# Redesigning a nanobody against a protein-glutamate methylesterase

The target is a protein-glutamate methylesterase from Bacillaceae, possibly a single domain of the enzyme. Its modelled binding site combines loops with helix and strand surfaces.

Target sequence: MLNDLPGNLNAPILIVQHMPAGFTKSLASRLNGLSSLSVKEAEDGDILKNGTAYIAPGGFHLTAARSGRDLVIHLDESPPRNGHRPSVDVMFESVGEIKEIRKIAVIMTGMGADGRNGLVAMKKSGEVKAIAESKESSIVFGMPRAVIESGLADEVQNIERIAESILKYV

Starting nanobody: QVQLVETGGGLVQPGGSLKLSCAASGSFPIFDIMGWYRQAPGKQRELVATMSRDGRIQSEDSVKGRFTISRDNAKNTVYLQMNSLKPEDTAVYYCNAWDFRRLGGQYWGQGTQVTVSS

Modelled complex:
Amino acid sequence: MLNDLPGNLNAPILIVQHMPAGFTKSLASRLNGLSSLSVKEAEDGDILKNGTAYIAPGGFHLTAARSGRDLVIHLDESPPRNGHRPSVDVMFESVGEIKEIRKIAVIMTGMGADGRNGLVAMKKSGEVKAIAESKESSIVFGMPRAVIESGLADEVQNIERIAESILKYV
Amino acid sequence: QVQLVETGGGLVQPGGSLKLSCAASGSFPIFDIMGWYRQAPGKQRELVATMSRDGRIQSEDSVKGRFTISRDNAKNTVYLQMNSLKPEDTAVYYCNAWDFRRLGGQYWGQGTQVTVSS
Repeated sequence: MLNDLPGNLNAPILIVQHMPAGFTKSLASRLNGLSSLSVKEAEDGDILKNGTAYIAPGGFHLTAARSGRDLVIHLDESPPRNGHRPSVDVMFESVGEIKEIRKIAVIMTGMGADGRNGLVAMKKSGEVKAIAESKESSIVFGMPRAVIESGLADEVQNIERIAESILKYV
Repeated sequence: QVQLVETGGGLVQPGGSLKLSCAASGSFPIFDIMGWYRQAPGKQRELVATMSRDGRIQSEDSVKGRFTISRDNAKNTVYLQMNSLKPEDTAVYYCNAWDFRRLGGQYWGQGTQVTVSS
């Protein structure tokens, strides 16, 4: 999916993986070598740039907020959300509060339902296009299933077609 | 799709030992991270131990000194040697693996029951 996006993408990407502390930098490095996008582990205070993907470090929640003309990443150690830090819900809720931007929410393979409640909050706050990974391509059809069964997905796509769907809305 | 298959669970008395094993089905590239999680009844699934392909280990404090994780990269297999078992170690133990070549490249086994009881 990420490797199929162009390096000149006219949007930044924020990424939460339910990954233990100490390994998210290696994930970012591996994906950065494989992708046309710049991929990095997020740092507190990062200014979001088009064509860059930011992976939340294990052990920290990642949020984004507007600061002047910029969108800025904040990292914090507030308590886990349903056993997860980082949590997709926390990230999605923060992005939902940002006004006057287009939002694309992507929910892929994962156990549990993290992301569903955050997507509800995003949709209440404004327009968002939600893309859920299909059962057929999911390794664990938990998080996408929760979104699909709640009627929140605008598209359901196999993983190999998700980049194409993202590009429709960017 | 790769399957992770756990073996080695069972019933054991307090103070006893078990060795869990987990192998990937078929031919698959060496995983970047392999490890073990556990879930006791009514509790959330929790990390027990992980090992990177280059040997870096992370484990929960409650199992340090009692549980030892190891890997055989050639067989794409991870092991958990569990010593000095306590009733609170009773749980379903799940094999877990990460493939860093993609987002969402996390794989789970079906789980193997470990019961520590007199």

Residues are numbered sequentially along each chain, without an antibody numbering scheme. All structures and outcomes here come from computation, and no affinity has been measured. The starting nanobody is the first working design, and substitutions carry forward only where stated.

## Asp32Glu + Gly105Phe

What happens when the binder takes Asp32Glu + Gly105Phe?

Predicted binding is much weaker. In the working design, CDR1 Asp32 forms a salt bridge with target Arg30, and CDR3 Gly105 grazes target Ile139. Glutamate keeps the charge, while phenylalanine adds bulk and restricts the backbone. The variant cannot be placed reliably, so the cause stays uncertain.

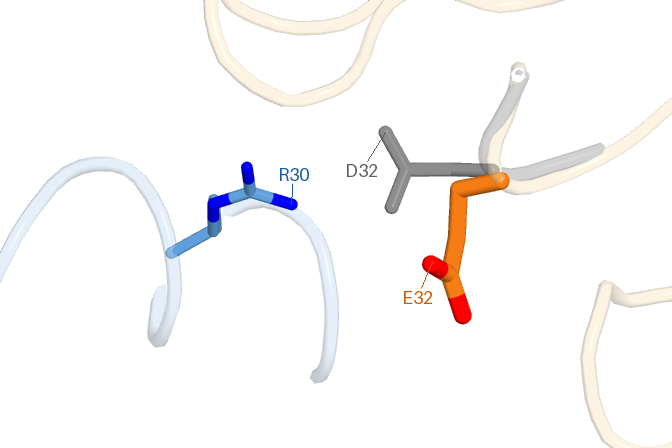
Asp32Glu is overlaid on the earlier pose, with the old side chain gray, the new one orange and target Arg30 blue. Here and below, any dashes link polar atoms that lie close in one sampled model; only those that persist from model to model count as bonds in the text.

## Trp98Tyr + Gln106Glu

How does Trp98Tyr + Gln106Glu fare in CDR3?

Predicted binding is improved, and this becomes the working design. Like tryptophan, Tyr98 rests against target Met19, but it also reaches target Pro20 and hydrogen-bonds to the backbone of target His18. Binder position 106 makes only glancing contact before and after, so tyrosine is the likelier source of the gain.

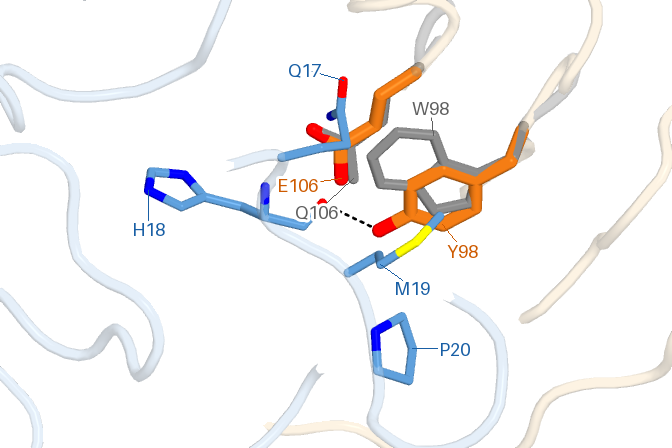
Trp98Tyr + Gln106Glu appears beside target Gln17, His18, Met19 and Pro20.

## Leu103Trp + Glu106Phe

What comes of adding aromatics to CDR3 with Leu103Trp + Glu106Phe?

Predicted binding is sharply reduced, and no dependable pose emerges. Binder Leu103 normally nestles among target Leu2, Ile15 and Leu31, whereas Glu106 is peripheral. Tryptophan may be too large for that aliphatic patch, though Phe106 could share the blame.

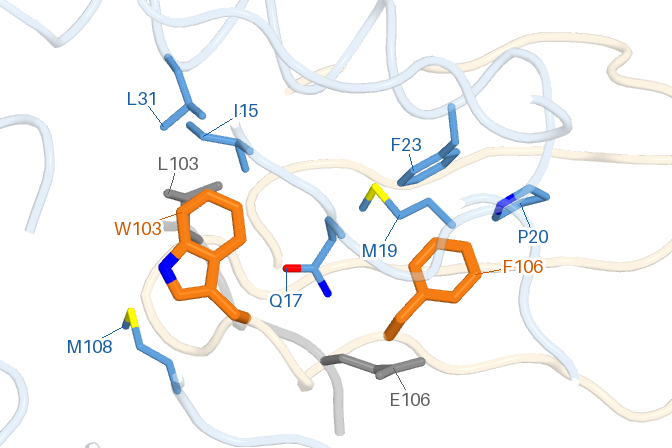
Leu103Trp + Glu106Phe is shown with target residues including Ile15, Gln17 and Leu31.

## Arg101Lys + Tyr107Asp

Where does Arg101Lys + Tyr107Asp lead?

It leads to far weaker predicted binding, with the binder's placement unresolved. In CDR3, Arg101 lies against target Leu34 and the like-charged Arg30, while Tyr107 covers target Ile139. Lysine preserves the charge, but aspartate puts a carboxylate where a ring meets hydrocarbon, plausibly the costlier change.

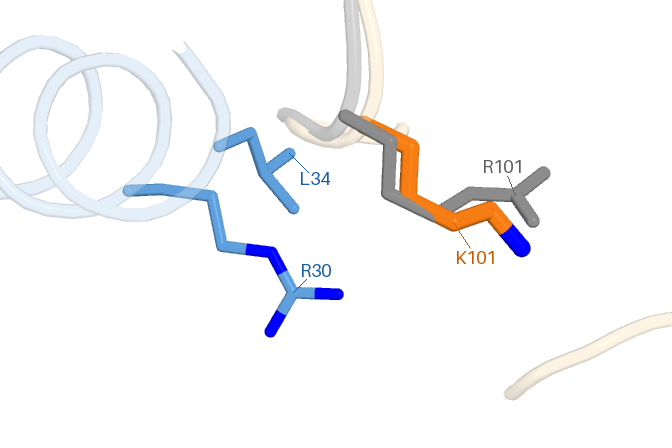
Arg101Lys is drawn with target Arg30 and Leu34.

## Asp32Ala + Tyr98Leu

What is the effect of Asp32Ala + Tyr98Leu?

Predicted binding is greatly reduced. Alanine cannot form the salt bridge to target Arg30, and leucine has no hydroxyl to offer the backbone of target His18. Without a trustworthy model of the complex, neither loss can be singled out.

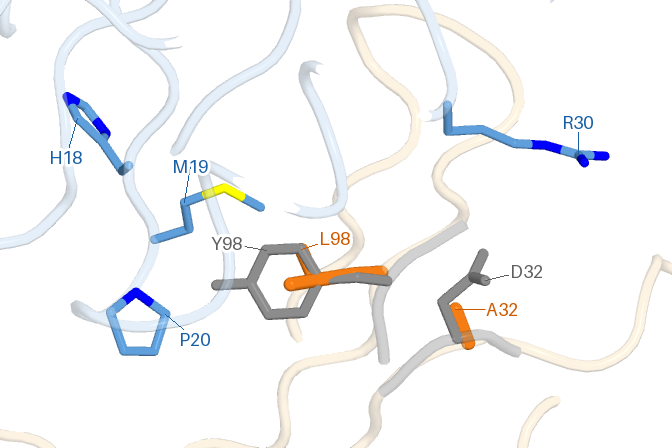
Asp32Ala + Tyr98Leu appears with target His18, Met19, Pro20 and Arg30.

## Phe100Tyr + Arg102Ile

How does the interface respond to Phe100Tyr + Arg102Ile in CDR3?

Predicted binding is much weaker. Tyr100 keeps phenylalanine's contacts with target Met19, Ser26, Leu27 and Arg30, and adds a hydrogen bond to the backbone of target Phe23. Binder Arg102 skims a broad area that includes target Glu133, while isoleucine brushes only target Leu31 and Ile139. Lost reach or charge may matter, but these contacts do not explain so large a drop.

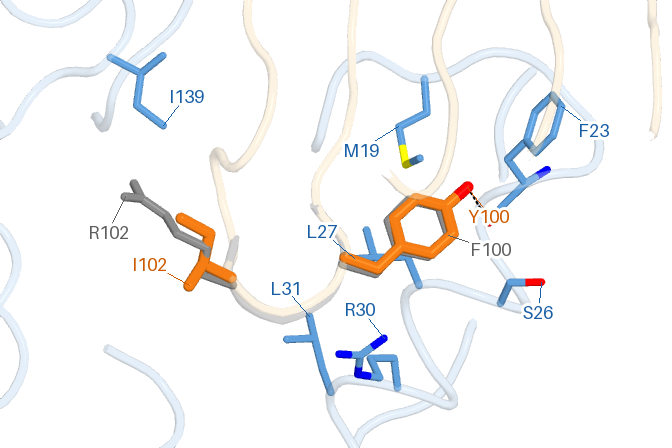
Phe100Tyr + Arg102Ile is shown among target residues including Phe23, Leu27, Leu31 and Ile139.

## Asp32Lys + Arg102Ile

What about the pairing Asp32Lys + Arg102Ile?

Here too, predicted binding is far weaker. Reversing the charge at binder position 32 removes the salt bridge to target Arg30, and Ile102 again has little reach. Binder Gln58 loses its packing against target Phe23, as does Phe100 against target Arg30, while framework Gln44 picks up target Asn82 and Gly83. Arg102Ile recurs in a large loss, which makes it suspect without isolating it.

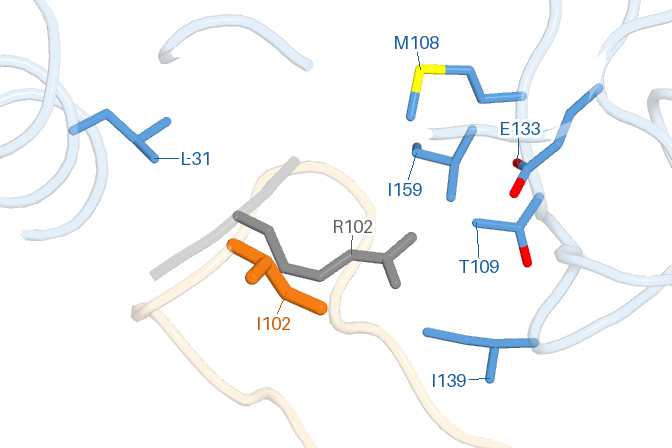
Arg102Ile is drawn with target Leu31, Met108, Thr109, Glu133, Ile139 and Ile159.

## Phe100Trp + Leu103Tyr

What do the larger side chains of Phe100Trp + Leu103Tyr do?

They leave predicted binding greatly reduced, with no reliable pose. Binder Phe100 ordinarily lies along the target helix bearing Leu27 and Arg30, and binder Leu103 fills the adjacent aliphatic patch. Enlarging both may overcrowd this region.

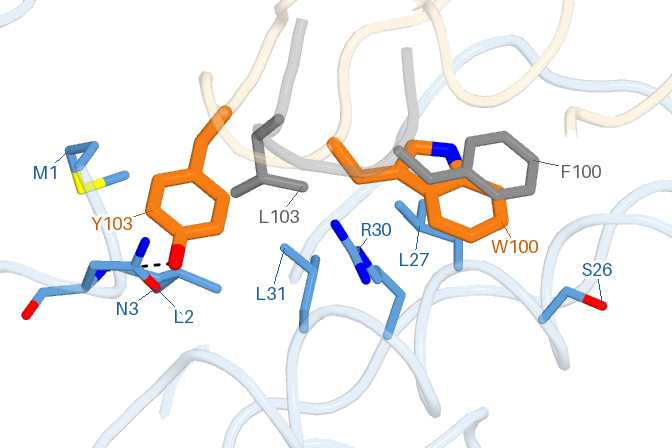
Phe100Trp + Leu103Tyr appears with target residues including Leu2, Leu27, Arg30 and Leu31.

## Tyr98Phe + Gly104Val

How does Tyr98Phe + Gly104Val compare with the working design?

Its predicted binding is much weaker, and its pose is uncertain. Phenylalanine lacks the hydroxyl for bonding to target His18. In CDR3, Gly104 hydrogen-bonds through its backbone to target Gln17, a geometry that branched valine might disturb. Either substitution could be responsible.

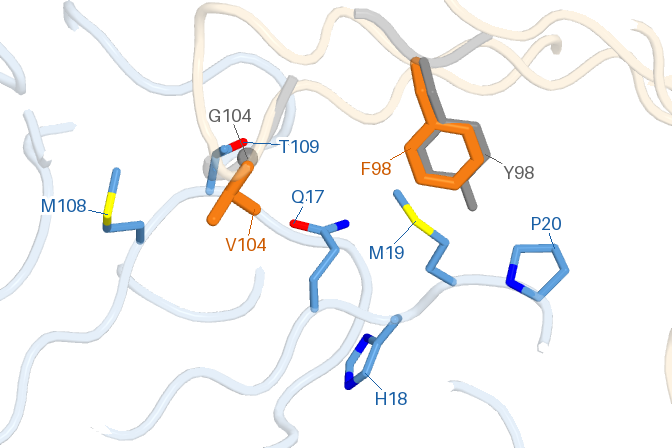
Tyr98Phe + Gly104Val is shown with target Gln17 through Pro20, Met108 and Thr109.

## Ile33Thr + Tyr98Trp

What follows from Ile33Thr + Tyr98Trp?

Predicted binding is reduced. In CDR1, Thr33 still meets target Phe23, though with less hydrophobic surface than isoleucine. Trp98 keeps target Met19 but gives up the His18 hydrogen bond and the Pro20 contact, consistent with a preference for tyrosine. Binder Leu103 regains contact with target Gln17, evidently without compensating.

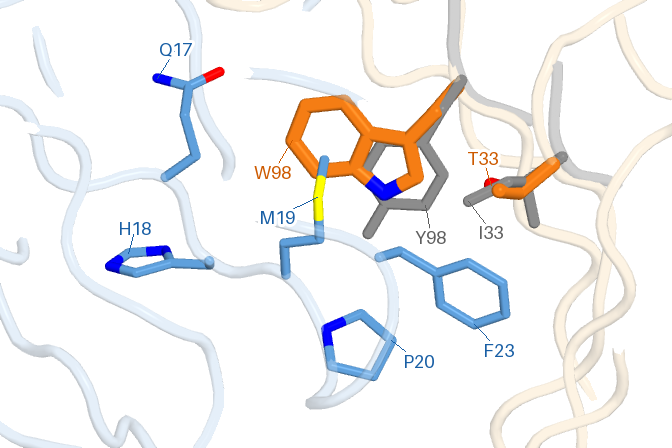
Ile33Thr + Tyr98Trp is drawn with target Gln17 through Pro20 and Phe23.

## Asp32Trp + Tyr107Val

How does a design carrying Asp32Trp + Tyr107Val turn out?

Predicted binding is sharply reduced. Tryptophan replaces the binder's acidic partner for target Arg30 with a bulky neutral ring, and valine offers target Ile139 less surface than tyrosine does. Both are plausible costs, but the modelled complex is too uncertain to distinguish them.

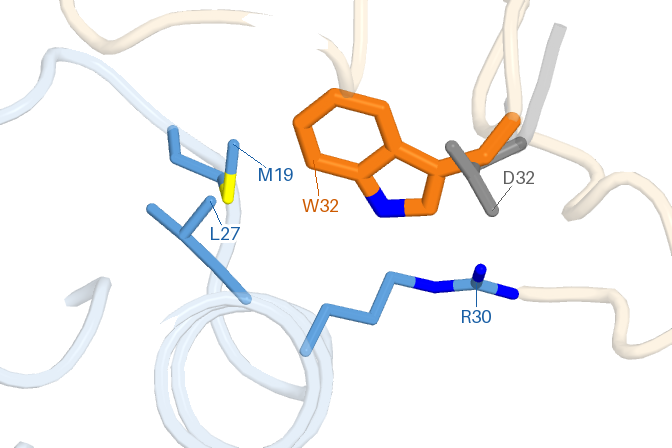
Asp32Trp appears with target Met19, Leu27 and Arg30.

## Gln58Ala + Leu103Ile

What difference does Gln58Ala + Leu103Ile make?

Predicted binding is stronger, and both substitutions join the working design. In CDR2, Ala58 loses glutamine's hydrogen bond to the backbone of target Ala21 but stays against target Phe23. Binder Ser52 now meets that residue too, and binder Arg56 hydrogen-bonds to target Ser26, suggesting that a smaller side chain lets CDR2 settle closer. Ile103 holds target Ile15 and Leu31 while releasing Leu2. The two contributions cannot be separated.

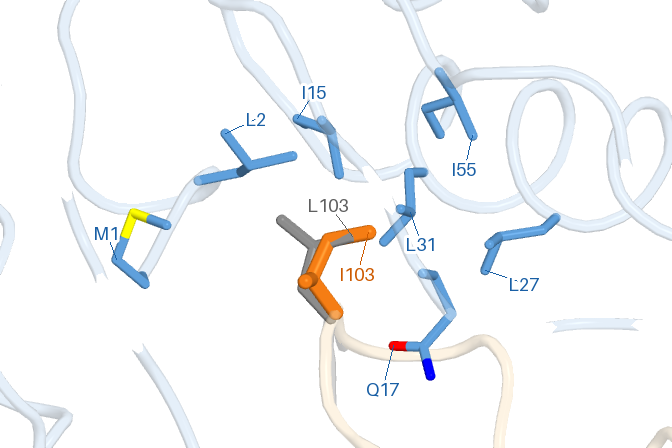
Leu103Ile is shown among target residues including Leu2, Ile15, Leu27 and Leu31.

## Tyr98Arg + Glu106Gly

What does Tyr98Arg + Glu106Gly bring to CDR3?

It brings far weaker predicted binding and no convincing placement on the target. Arginine puts a flexible, charged chain where tyrosine rests on target Met19 and bonds to target His18. Glycine removes little direct contact at binder position 106 but could loosen the loop, so either change may contribute.

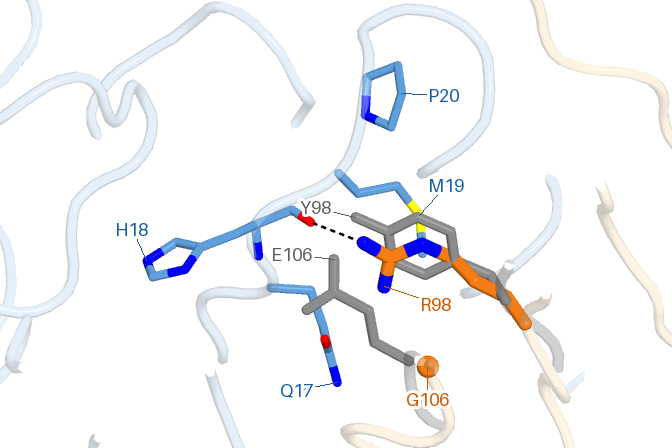
Tyr98Arg + Glu106Gly is drawn with target Gln17, His18, Met19 and Pro20.

## Asp32Asn + Ile33Leu

How does Asp32Asn + Ile33Leu fare in CDR1?

Predicted binding is improved, and the working design takes on both substitutions. Leu33 keeps isoleucine's contact with target Phe23. Asn32 gives up the salt bridge to target Arg30 and finds no lasting partner, but the positive charges of binder Arg53 and Arg101 also no longer sit close to Arg30. Relief of that repulsion, or a better fit by leucine, may outweigh the lost bridge.

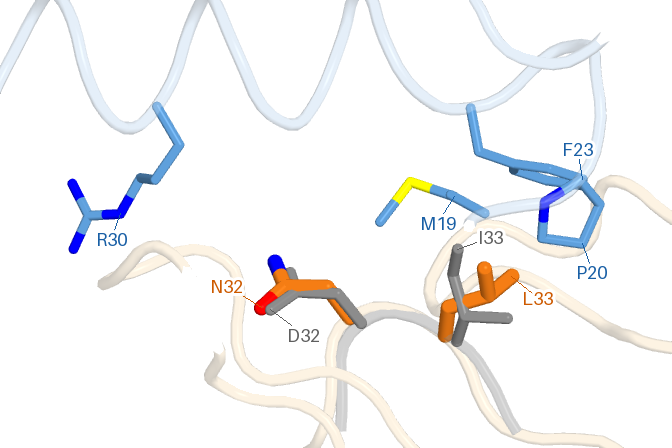
Asp32Asn + Ile33Leu appears with target Met19, Pro20, Phe23 and Arg30.

## Tyr98Trp + Gly104Thr

What results from Tyr98Trp + Gly104Thr?

Predicted binding is weaker. Binder Trp98 lies against target Gln17 and Met19 but again lacks the hydrogen bond to target His18. Binder Thr104 gains contacts with target Met108, Thr109 and Ile159, while the backbone bond to target Gln17 passes from binder position 104 to Ile103. The extra packing apparently cannot offset the missing tyrosine bond or a shift in the loop.

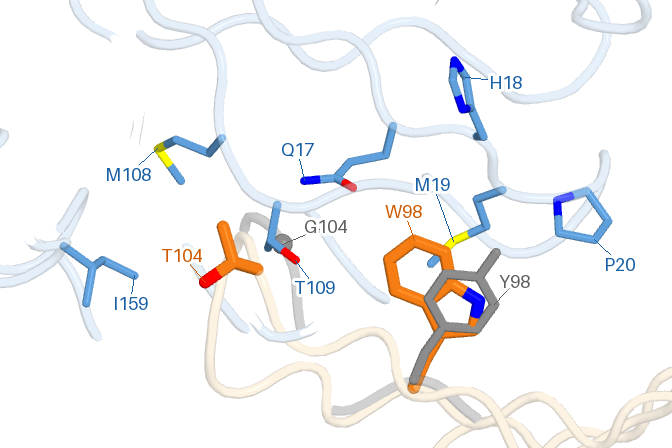
Tyr98Trp + Gly104Thr is shown with target Gln17 through Pro20, Met108, Thr109 and Ile159.

## What this target wants from a binder

The best design carries Asp32Asn + Ile33Leu + Gln58Ala + Trp98Tyr + Leu103Ile + Gln106Glu. Its predicted binding is much stronger than the starting nanobody's, and its interface is modelled with confidence.

Final nanobody: QVQLVETGGGLVQPGGSLKLSCAASGSFPIFNLMGWYRQAPGKQRELVATMSRDGRIASEDSVKGRFTISRDNAKNTVYLQMNSLKPEDTAVYYCNAYDFRRIGGEYWGQGTQVTVSS

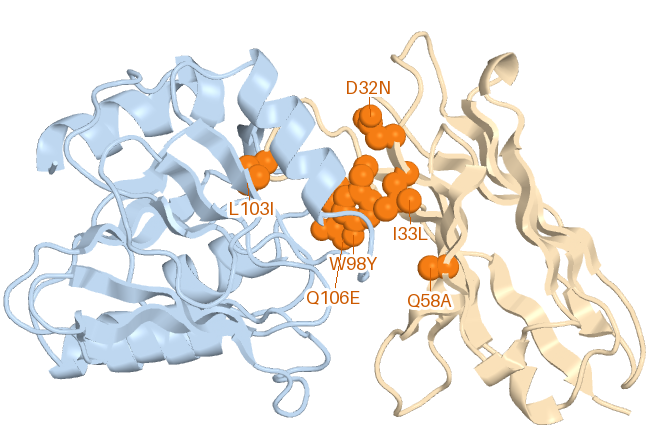
The whole final complex shows the target in pale blue and the binder in pale orange, with side chains that differ from the start as orange spheres.

In CDR3, the predictions favor tyrosine at 98, which both covers target Met19 and bonds to the backbone of target His18. They also favor Phe100 along the target helix, a branched aliphatic residue at 103 against target Ile15 and Leu31, Gly104 beside target Gln17, and Tyr107 over target Ile139. Binder Arg101 and Arg102 appear worth keeping.

Around target Phe23, the predictions favor hydrophobic leucine at binder position 33 and small alanine at 58, alongside binder Thr50, Ser52 and Arg56. Neutral asparagine serves at binder position 32, so the salt bridge to target Arg30 looks dispensable. The framework contributes too, with Arg45 and Trp108 on target Met111 and Leu47 on target Pro20.

The predictions disfavor designs that put aromatics at binder position 103, replace Tyr98 or Tyr107, enlarge Phe100 or Gly104, or trade Arg102 for isoleucine. Because every design changes two residues at once, each of these preferences remains an inference.